# Swapping antibody side chains against a gene transfer agent family protein

The target was a gene transfer agent family protein from Neomegalonema, or possibly one domain of it.

Target sequence: MGFDALMRPAHLEFDWGDGPHRFALPIKQLRELQERTGVGPYALYRRLLSHDWRADDLLETLRLGLIGGGAPPVEALRLVRLHVEGEALVPNVDPALRILAWALLPDPGAGDEIETDKKKPKRRRSRTSSTSEPFTETAS

Starting antibody Fv, with each chain numbered sequentially: VH: EVQLVESGGGLVQPGGSLRLSCAASGFTLRYSFIHWVRQAPGKGLEWVARIIDLVGETRYADSVKGRFTISADTSKNTAYLQMNSLRAEDTAVYYCSRADIGLFNALDVWGQGTLVTVSS VL: DIQMTQSPSSLSASVGDRVTITCRASQDINTPLAWYQQKPGKAPKLLIYSTSSRPSGVPSRFSGSRSGTDFTLTISSLQPEDFATYYCQQALIQSLTFGQGTKVEIK

Predicted starting complex, target first:
């Protein structure tokens, strides 16, 4: 088992525009986003969150998010022209925030280990049944 | 085992103040969206406030703006709701809850709730 | 402000029935809509997120769908443990709003 406590997937998939699409902002796309919007990704996130966004903030976040999620660049451009430039802009604020937050915020479950017990080098421990499940987004 | 545990509810007079706590375990609170949601007796759910501690941003429902303050203490992995100028209509069970971006901001973890009663 | 109008406010049904509950957004919210189940004396429990996705552990008889600003929760074959109150919620990062709730009762 058990390695994977470490990472959530790099991409986020959700319905947007005409159907489900995959989004991610790997470092290459984040650098390009920074260049095109004129601010670092954290400043962009705050700008979107505080309602000070520019049209290009939405367009470029979605376009580069699609590319980072694996879409061909020509397809990403086509999609944002159709569903962002060709539509009202405000409904795209939440998708853009979501893509940026996924890229910028650490996985809450993969964060710093919370020190509650000073055990020595851990003994062997086994997780008995993993199927207890209400929610298994285990931070540990 | 991800958990949220609320505390600090009780009986308070109109115009009074109360501070609720929401202790998180099993995840790093400052990386998450933390919400307060309340439910008056026999009524539905009403969103109250949200914090994203990492970026220092808060949001409030119109019904509580200016009276309630949401905050967090990273060193205690705990969020708070400071409630001032309380009114009878603030009487409710107060839940804290976590939103997850991977679940499209849905509230996937809820505490057990703490009862606040505002009464003369 | 986005209002979520949920209907019906209550319904009676028998075990095995197909049940549908509708939630209408006052404006376009895209897809971040969630459904919750709440039993008396308990905290709500997430059933559906992002319009149609089920968290781990939620039975497949629960499904969600969307037509424009109308969102629907469907229970394909009602079970005894499904008698509860159901809430929809729009989950935009900037604001959240719940519907009024739908109580599903034994006929």
């Amino acid at each position: 088992m058990g390695f994977d406590a470490l990472m959530r997937p790099a991409h986020l998939e959700f319905d947007w525009g005409d159907g489900p699409h995959r989004f991610a902002l790997p470092i290459k796309q984040l650098r390009e986003l920074q260049e095109r919007t004129g601010v670092g990704p954290y400043a962009l996130y705050r700008r979107l969150l505080s309602h000070d966004w520019r049209a290009d903030d939405l367009l470029e976040t979605l376009r580069l998010g699609l590319i980072g999620g694996g879409a061909p660049p020509v397809e990403a451009l086509r999609l944002v022209r159709l569903h962002v430039e060709g539509e009202a802009l405000v409904p795209n604020v939440d998708p853009a925030l979501r893509i940026l937050a996924w890229a910028l915020l650490p996985d809450p479950g993969a964060g710093d280990e919370i020190e509650t017990d000073k055990k020595k080098p851990k003994r062997r421990r086994s997780r008995t049944s993993s199927t207890s499940e209400p929610f298994t987004e285990t931070a540990s | 085992e991800v958990q949220l545990v609320e505390s600090g509810g009780g009986l308070v007079q109109p115009g009074g103040s109360l501070r609720l706590s929401c202790a998180a375990s099993g995840f790093t609170l400052r990386y998450s969206f933390i919400h307060w949601v309340r439910q008056a007796p026999g009524k539905g759910l009403e969103w109250v406030a949200r914090i994203i501690d990492l970026v220092g941003e808060t949001r409030y429902a119109d019904s509580v703006k200016g009276r309630f303050t949401i905050s967090a203490d990273t060193s205690k992995n705990t969020a708070y709701l400071q409630m001032n100028s309380l009114r009878a209509e603030d009487t409710a069970v107060y839940y804290c809850s976590r939103a997850d971006i991977g679940l499209f901001n849905a509230l996937d973890v809820w505490g057990q709730g703490t009862l606040v009663t505002v009464s003369s | 402000d986005i209002q979520m109008t949920q209907s019906p406010s209550s319904l009676s049904a028998s075990v095995g029935d197909r049940v549908t509950i509708t939630c209408r957004a006052s404006q376009d919210i895209n897809t971040p809509l969630a459904w919750y189940q709440q039993k008396p004396g308990k905290a709500p429990k997430l059933l559906i997120y992002s319009t149609s996705s089920r968290p781990s552990g939620v039975p497949s008889r629960f499904s969600g769908s969307r037509s424009g600003t109308d969102f629907t929760l469907t229970i394909s074959s009602l079970q005894p443990e499904d008698f509860a109150t159901y809430y929809c919620q729009q989950a935009l990062i900037q604001s959240l709003t719940f519907g009024q709730g739908t109580k599903v009762e034994i006929k």

All structures and binding changes here were computed predictions, and none was checked by measurement.

## Heavy-chain S32D and F33G

Heavy-chain S32D and F33G together were predicted to reduce affinity sharply compared with the starting design, our first reference. Both positions lay in CDR-H1, where Ser32 had only grazed target Pro108, and Phe33 had brushed target Tyr45 and Leu105.

The variant could not be placed reliably on the target. Adding a charge beside a nonpolar patch could have been costly, as could replacing a ring with flexible glycine, but the two effects could not be separated. Neither swap was kept.

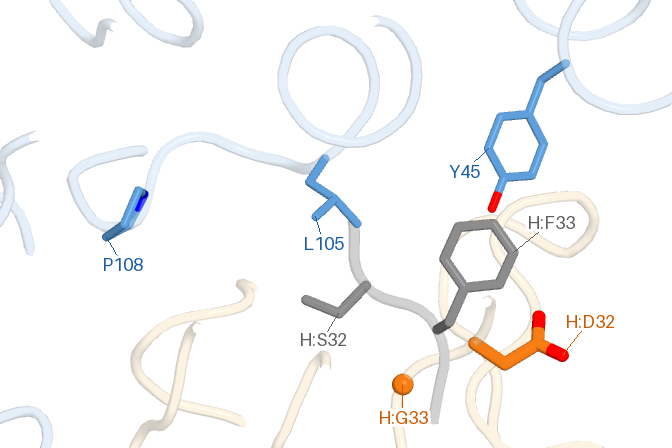
Heavy-chain S32D and F33G near target Tyr45, Leu105 and Pro108, with old side chains in gray, new ones in orange and target residues in blue. In every panel, a dashed line is a polar contact in that particular model; the description keeps to bonds found in a majority of the models.

## Light-chain Q94L

With light-chain Q94L, the modelled complex formed less readily. Gln94, in CDR-L3, had rested against target Leu97, so leucine might have seemed a natural partner. Yet no dependable pose emerged. Perhaps the polar end of glutamine suited a partly exposed site, though the contacts did not settle this. Gln94 stayed.

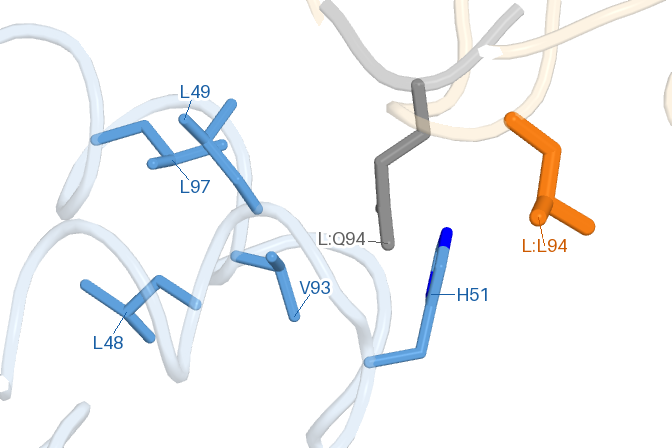
Light-chain Q94L with target Leu48, Leu49, His51, Val93 and Leu97.

## Light-chain I93K

The binder with light-chain I93K was a comparable hit to the reference in the predictions. Ile93, also in CDR-L3, had lain against target Leu97 and Arg98 while its backbone hydrogen-bonded to target Asp94.

The lysine variant adopted a different pose, in which the new side chain merely skimmed target Asp107. The tie therefore did not show that lysine could do the same job as isoleucine. The reference was unchanged.

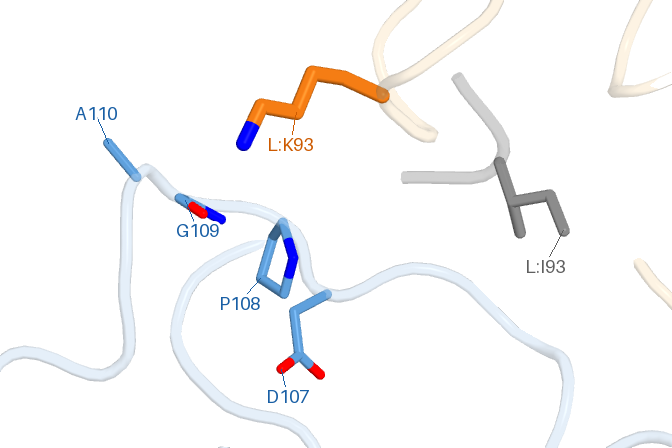
Light-chain I93K near target Asp107, Pro108 and Gly109, with the old binder laid onto the new pose.

## Light-chain T31W

Light-chain T31W was expected to weaken binding severely. Thr31, in CDR-L1, had made only glancing contact with target Asp15, and the tryptophan variant had no convincing pose. The large indole ring may have needed more room than this edge of the interface offered. The swap was dropped.

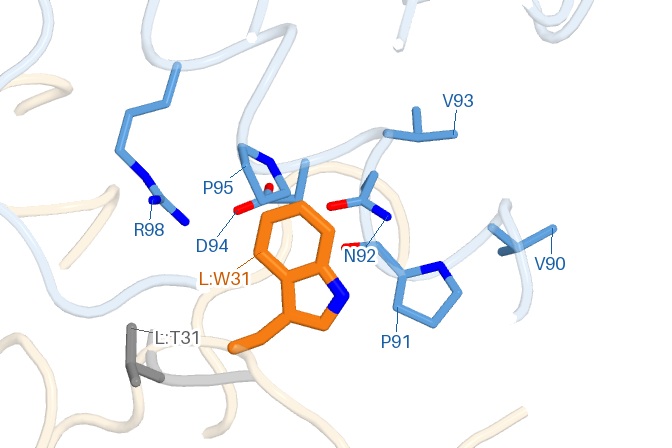
Light-chain T31W, laid onto the earlier design's pose, beside the target stretch from Val90 to Pro95 and Arg98.

## Heavy-chain V55F

After heavy-chain V55F, the complex was predicted to form more readily. Val55, in CDR-H2, had reached only target Tyr42. In a shifted pose, Phe55 kept that contact, added target Tyr45, Leu104 and Leu105, and made a hydrogen bond from its own backbone to target Arg46.

These tyrosines and leucines formed a hydrophobic patch on the target's helices and an adjoining loop. A broad ring could probably bury much more of it than a short valine could. This variant became the reference.

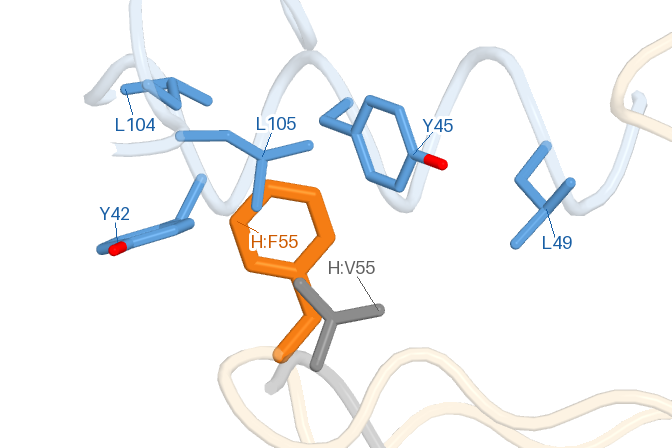
Heavy-chain V55F among target Tyr42, Tyr45, Leu49, Leu104 and Leu105.

## Heavy-chain R59E and light-chain I93G

Heavy-chain R59E with light-chain I93G gave a far weaker predicted hit. Arg59 had hydrogen-bonded to the backbone of target Leu49, and Ile93 still held its contacts with target Asp94, Leu97 and Arg98.

Glutamate could not donate a hydrogen bond as arginine did, and glycine left no side chain to pack. Either might explain why no trustworthy pose was found, and both were discarded.

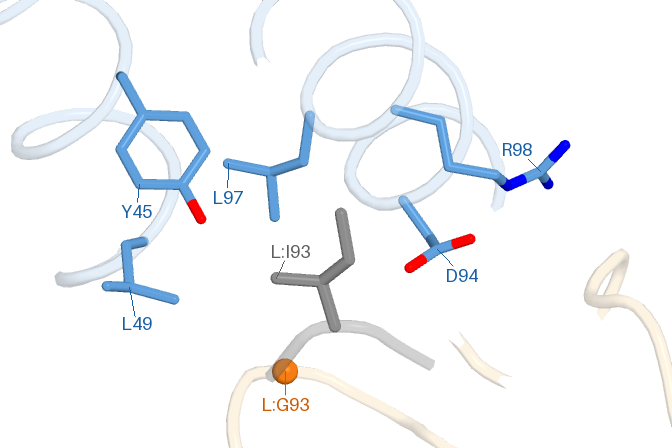
Light-chain I93G, laid onto the earlier design's pose, with target Asp94, Leu97 and Arg98.

## Heavy-chain T28D and F104I

Heavy-chain T28D and F104I were together predicted to enhance affinity. In CDR-H1, Asp28 preserved the packing and backbone-to-backbone hydrogen bond with target Pro108, but lost a second bond that Thr28 had made. In CDR-H3, Phe104 had touched target Phe14 and Arg98, whereas Ile104 also reached target Leu12.

As the pose shifted, heavy-chain Phe33 and Ile101 picked up target Leu105 and Leu12, respectively, and light-chain Asn30 met target Pro95. Heavy-chain Arg59 lost its hydrogen bond and light-chain Gln94 its packing. A compact, branched side chain may have seated CDR-H3 better against the target's strand, but neither swap could be credited alone. Both entered the reference.

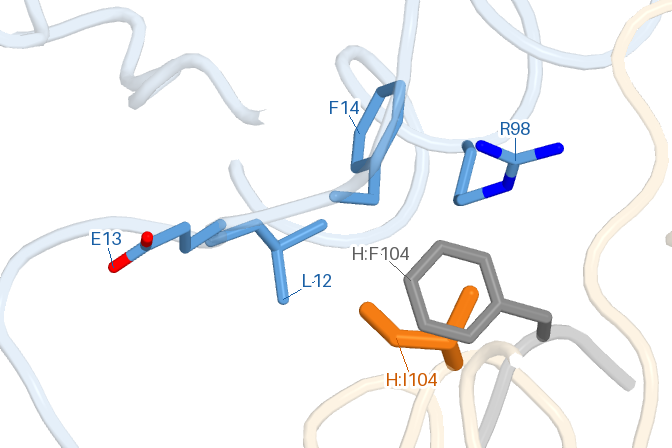
Heavy-chain F104I beside target Leu12, Glu13, Phe14 and Arg98.

## Heavy-chain F27I and L54F

With heavy-chain F27I and L54F, the computed complex formed more readily. Ile27 lay against target Pro108, as Phe27 had. The contacts changed more in CDR-H2: Leu54 had touched target Leu105 and Pro106, while Phe54 packed against Leu105 and Tyr42 and hydrogen-bonded to that tyrosine through its backbone.

The pose moved again. Heavy-chain Phe55 gained target Ala101, and light-chain Gln94 recovered target Leu97, although heavy-chain Ile52 and Ile101 and light-chain Asn30 each lost a contact. Two neighboring rings plausibly covered the hydrophobic patch better than one, but position 27 may also have contributed. Both swaps were carried forward.

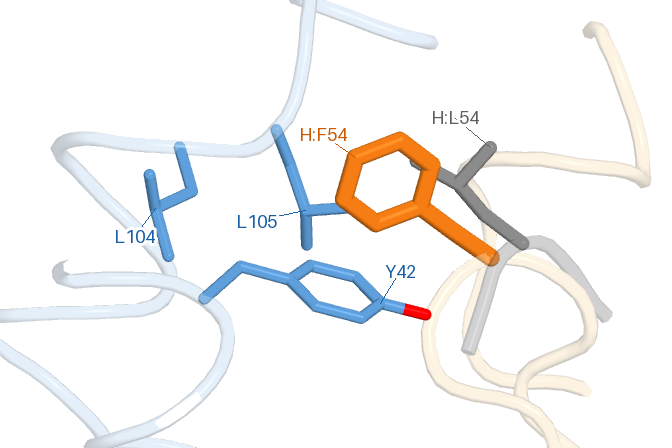
Heavy-chain L54F with target Tyr42, Leu104 and Leu105, the old binder laid onto the new pose.

## Heavy-chain I27F and light-chain N30G

The binder carrying heavy-chain I27F and light-chain N30G was predicted to be about as good a hit as the reference. The restored Phe27 still met target Pro108. Light-chain Asn30 had made a backbone hydrogen bond to target Arg98, whereas Gly30 had no lasting contact.

Position 27 seemed to accept either hydrophobic residue, though a different pose and the paired swap made that uncertain. Neither change was adopted.

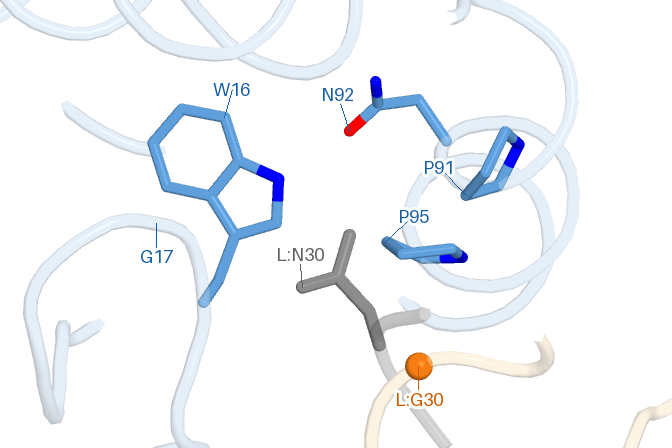
Light-chain N30G near target Trp16, Gly17, Pro91, Asn92 and Pro95.

## Heavy-chain G102A

Heavy-chain G102A was expected to preserve affinity. Gly102, in CDR-H3, had only brushed target Leu12 and Trp102. The added methyl group settled against that tryptophan, and a shift in pose brought heavy-chain Phe54 onto target Leu104. There was apparently room for alanine, but the extra contacts brought no clear benefit, so glycine remained.

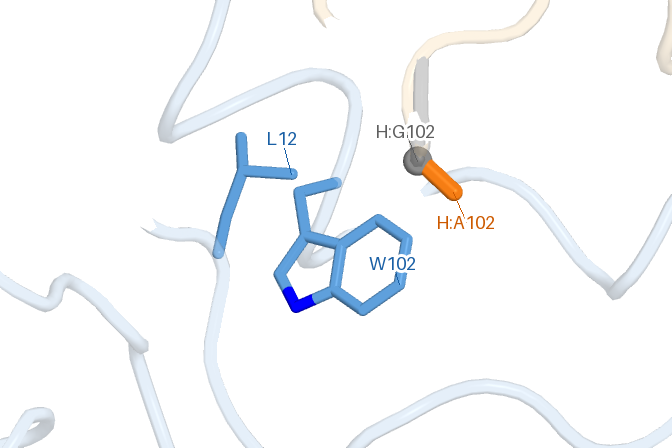
Heavy-chain G102A beside target Leu12 and Trp102, with the old binder laid onto the new pose.

## Heavy-chain F55S and light-chain I29M

After heavy-chain F55S and light-chain I29M, the modelled complex formed far less readily. Light-chain Met29 kept the contact that Ile29 had with target Pro91. Heavy-chain Ser55, however, gave up the ring's packing with target Tyr42, Tyr45, Ala101, Leu104 and Leu105, along with the bond to Arg46, and only grazed Leu49. In the shifted pose, heavy-chain Phe54 also lost its hydrogen bond to target Tyr42.

Methionine could not be cleared of blame, but the earlier gain from V55F alone suggested that losing the ring was the main cost. Both swaps were rejected.

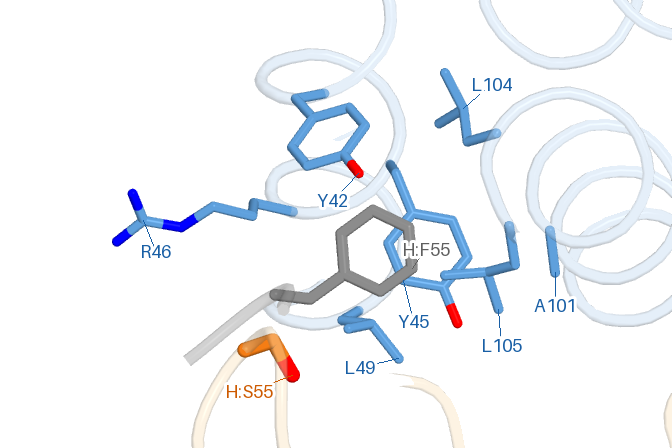
Heavy-chain F55S amid target Tyr42, Tyr45, Arg46, Leu49, Ala101, Leu104 and Leu105.

## Heavy-chain I104V and light-chain I29L

Heavy-chain I104V with light-chain I29L gave a predicted hit on a par with the reference. The pose shifted, and the shorter Val104 kept target Phe14 and Arg98 but no longer reached Leu12. Light-chain Leu29 stayed against target Pro91.

Both sites appeared to tolerate similar aliphatic residues, which also cautioned against attributing the earlier gain to the Leu12 contact alone. The reference kept both isoleucines.

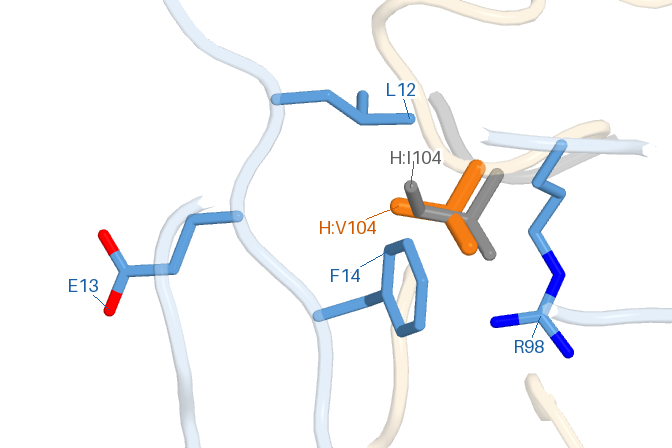
Heavy-chain I104V with target Leu12, Glu13, Phe14 and Arg98.

## Heavy-chain F33Y and light-chain Y49F

Heavy-chain F33Y and light-chain Y49F were predicted to cut affinity steeply. Phe33 had packed against target Leu105, while Tyr49, in the framework, had no steady contact with the target. The variant yielded no reliable pose.

A new hydroxyl at position 33 might have been awkward to bury, or removing one at position 49 might have disturbed the antibody's own loops. The contacts could not distinguish these possibilities, and neither swap was retained.

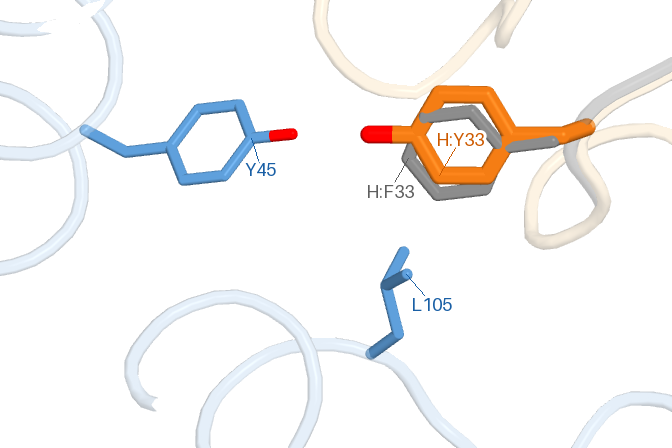
Heavy-chain F33Y, laid onto the earlier design's pose, near target Tyr45 and Leu105.

## Heavy-chain F54Y and R98K

With heavy-chain F54Y and R98K, the complex was computed to form less readily. Tyr54 still packed against target Tyr42 and Leu105 and added Pro106, but its backbone bond to Tyr42 was gone. Heavy-chain Arg98 had lightly touched target Pro108 and Gly109, while lysine made no persistent contact.

The shifted pose also returned heavy-chain Ile52 to target Leu105. The hydroxyl may have nudged CDR-H2 out of its preferred position, or the arginine may have supported CDR-H3. The reference stood.

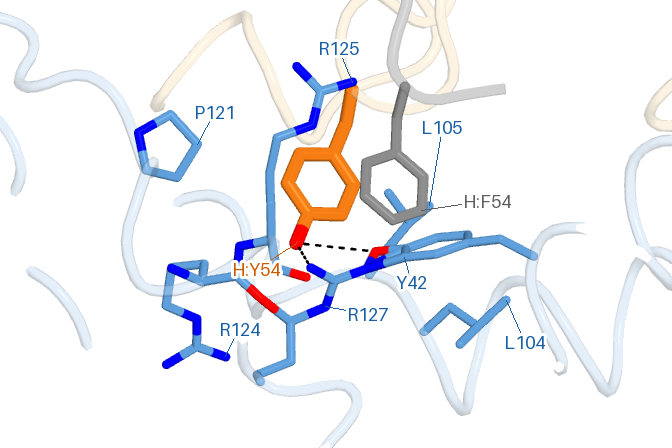
Heavy-chain F54Y with target Tyr42, Leu104 and Leu105, plus Pro121, Arg124, Arg125 and Arg127.

## Heavy-chain G102V and light-chain Y49R

The binder with heavy-chain G102V and light-chain Y49R was a much weaker hit in the predictions. It took a different pose, where Val102 packed against target Leu12 and Pro108 and its backbone hydrogen-bonded to target Arg98. Light-chain Arg49 just reached target Asp112 and Glu113, where tyrosine had made no stable contact.

These new contacts did not explain the loss. Valine may have been too bulky for a site that accepted alanine, or the framework may have needed its tyrosine. Both swaps were left behind.

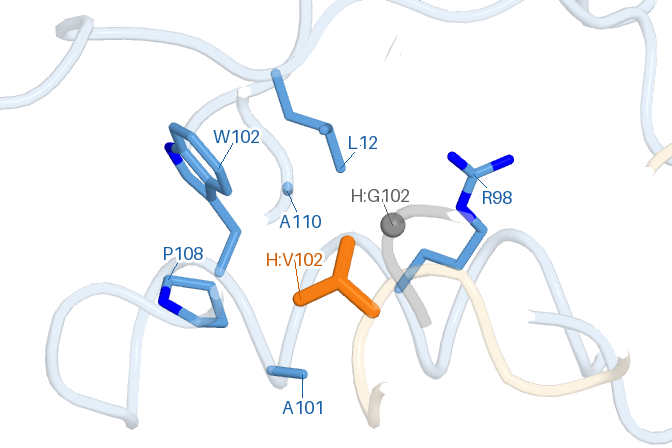
Heavy-chain G102V near target Leu12, Arg98, Ala101, Trp102 and Pro108, with the old binder laid onto the new pose.

## The resulting design

The best design carried heavy-chain F27I, T28D, L54F, V55F and F104I, with the light chain unchanged. It was predicted to bind far better than the start, and its interface was modelled with confidence.

Final sequence: VH: EVQLVESGGGLVQPGGSLRLSCAASGIDLRYSFIHWVRQAPGKGLEWVARIIDFFGETRYADSVKGRFTISADTSKNTAYLQMNSLRAEDTAVYYCSRADIGLINALDVWGQGTLVTVSS VL: DIQMTQSPSSLSASVGDRVTITCRASQDINTPLAWYQQKPGKAPKLLIYSTSSRPSGVPSRFSGSRSGTDFTLTISSLQPEDFATYYCQQALIQSLTFGQGTKVEIK

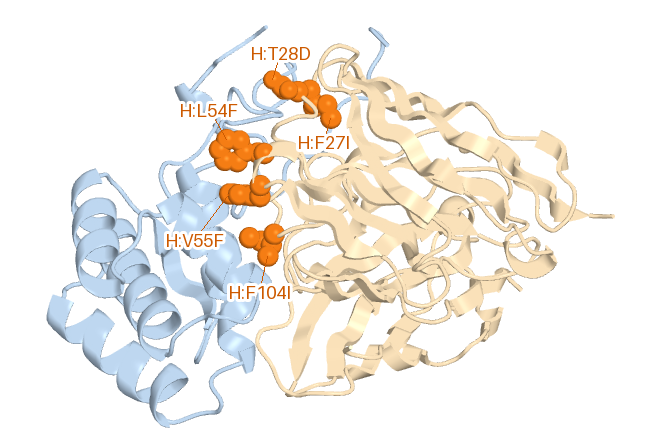
The whole final complex, with the target in pale blue, the binder in pale orange and side chains that differ from the start as orange spheres.

## What this target wanted

The predictions favored broad hydrophobic coverage of target Tyr42, Tyr45, Ala101, Leu104 and Leu105. Phenylalanine at heavy-chain 55 had the clearest support, with phenylalanines at 54 and 33 alongside it. Elsewhere on the heavy chain, they favored a hydrophobic residue at 27 against target Pro108, isoleucine or valine at 104 against target Phe14 and Arg98, and glycine or alanine at 102. Heavy-chain Tyr31, Glu57, Arg59 and Ile101 filled out the modelled interface.

On the light chain, the favored arrangement kept an aliphatic residue at 29 against target Pro91, with Leu92, Ile93 and Gln94 along the target helix bearing Asp94, Leu97 and Arg98.

The predictions argued against tryptophan at light-chain 31 and leucine at light-chain 94. Less certainly, because these swaps came in pairs, they disfavored shrinking heavy-chain 33 or 55, adding hydroxyls to the rings at 33 or 54, putting acids at 32 or 59, removing the side chain at light-chain 93, and replacing light-chain Tyr49.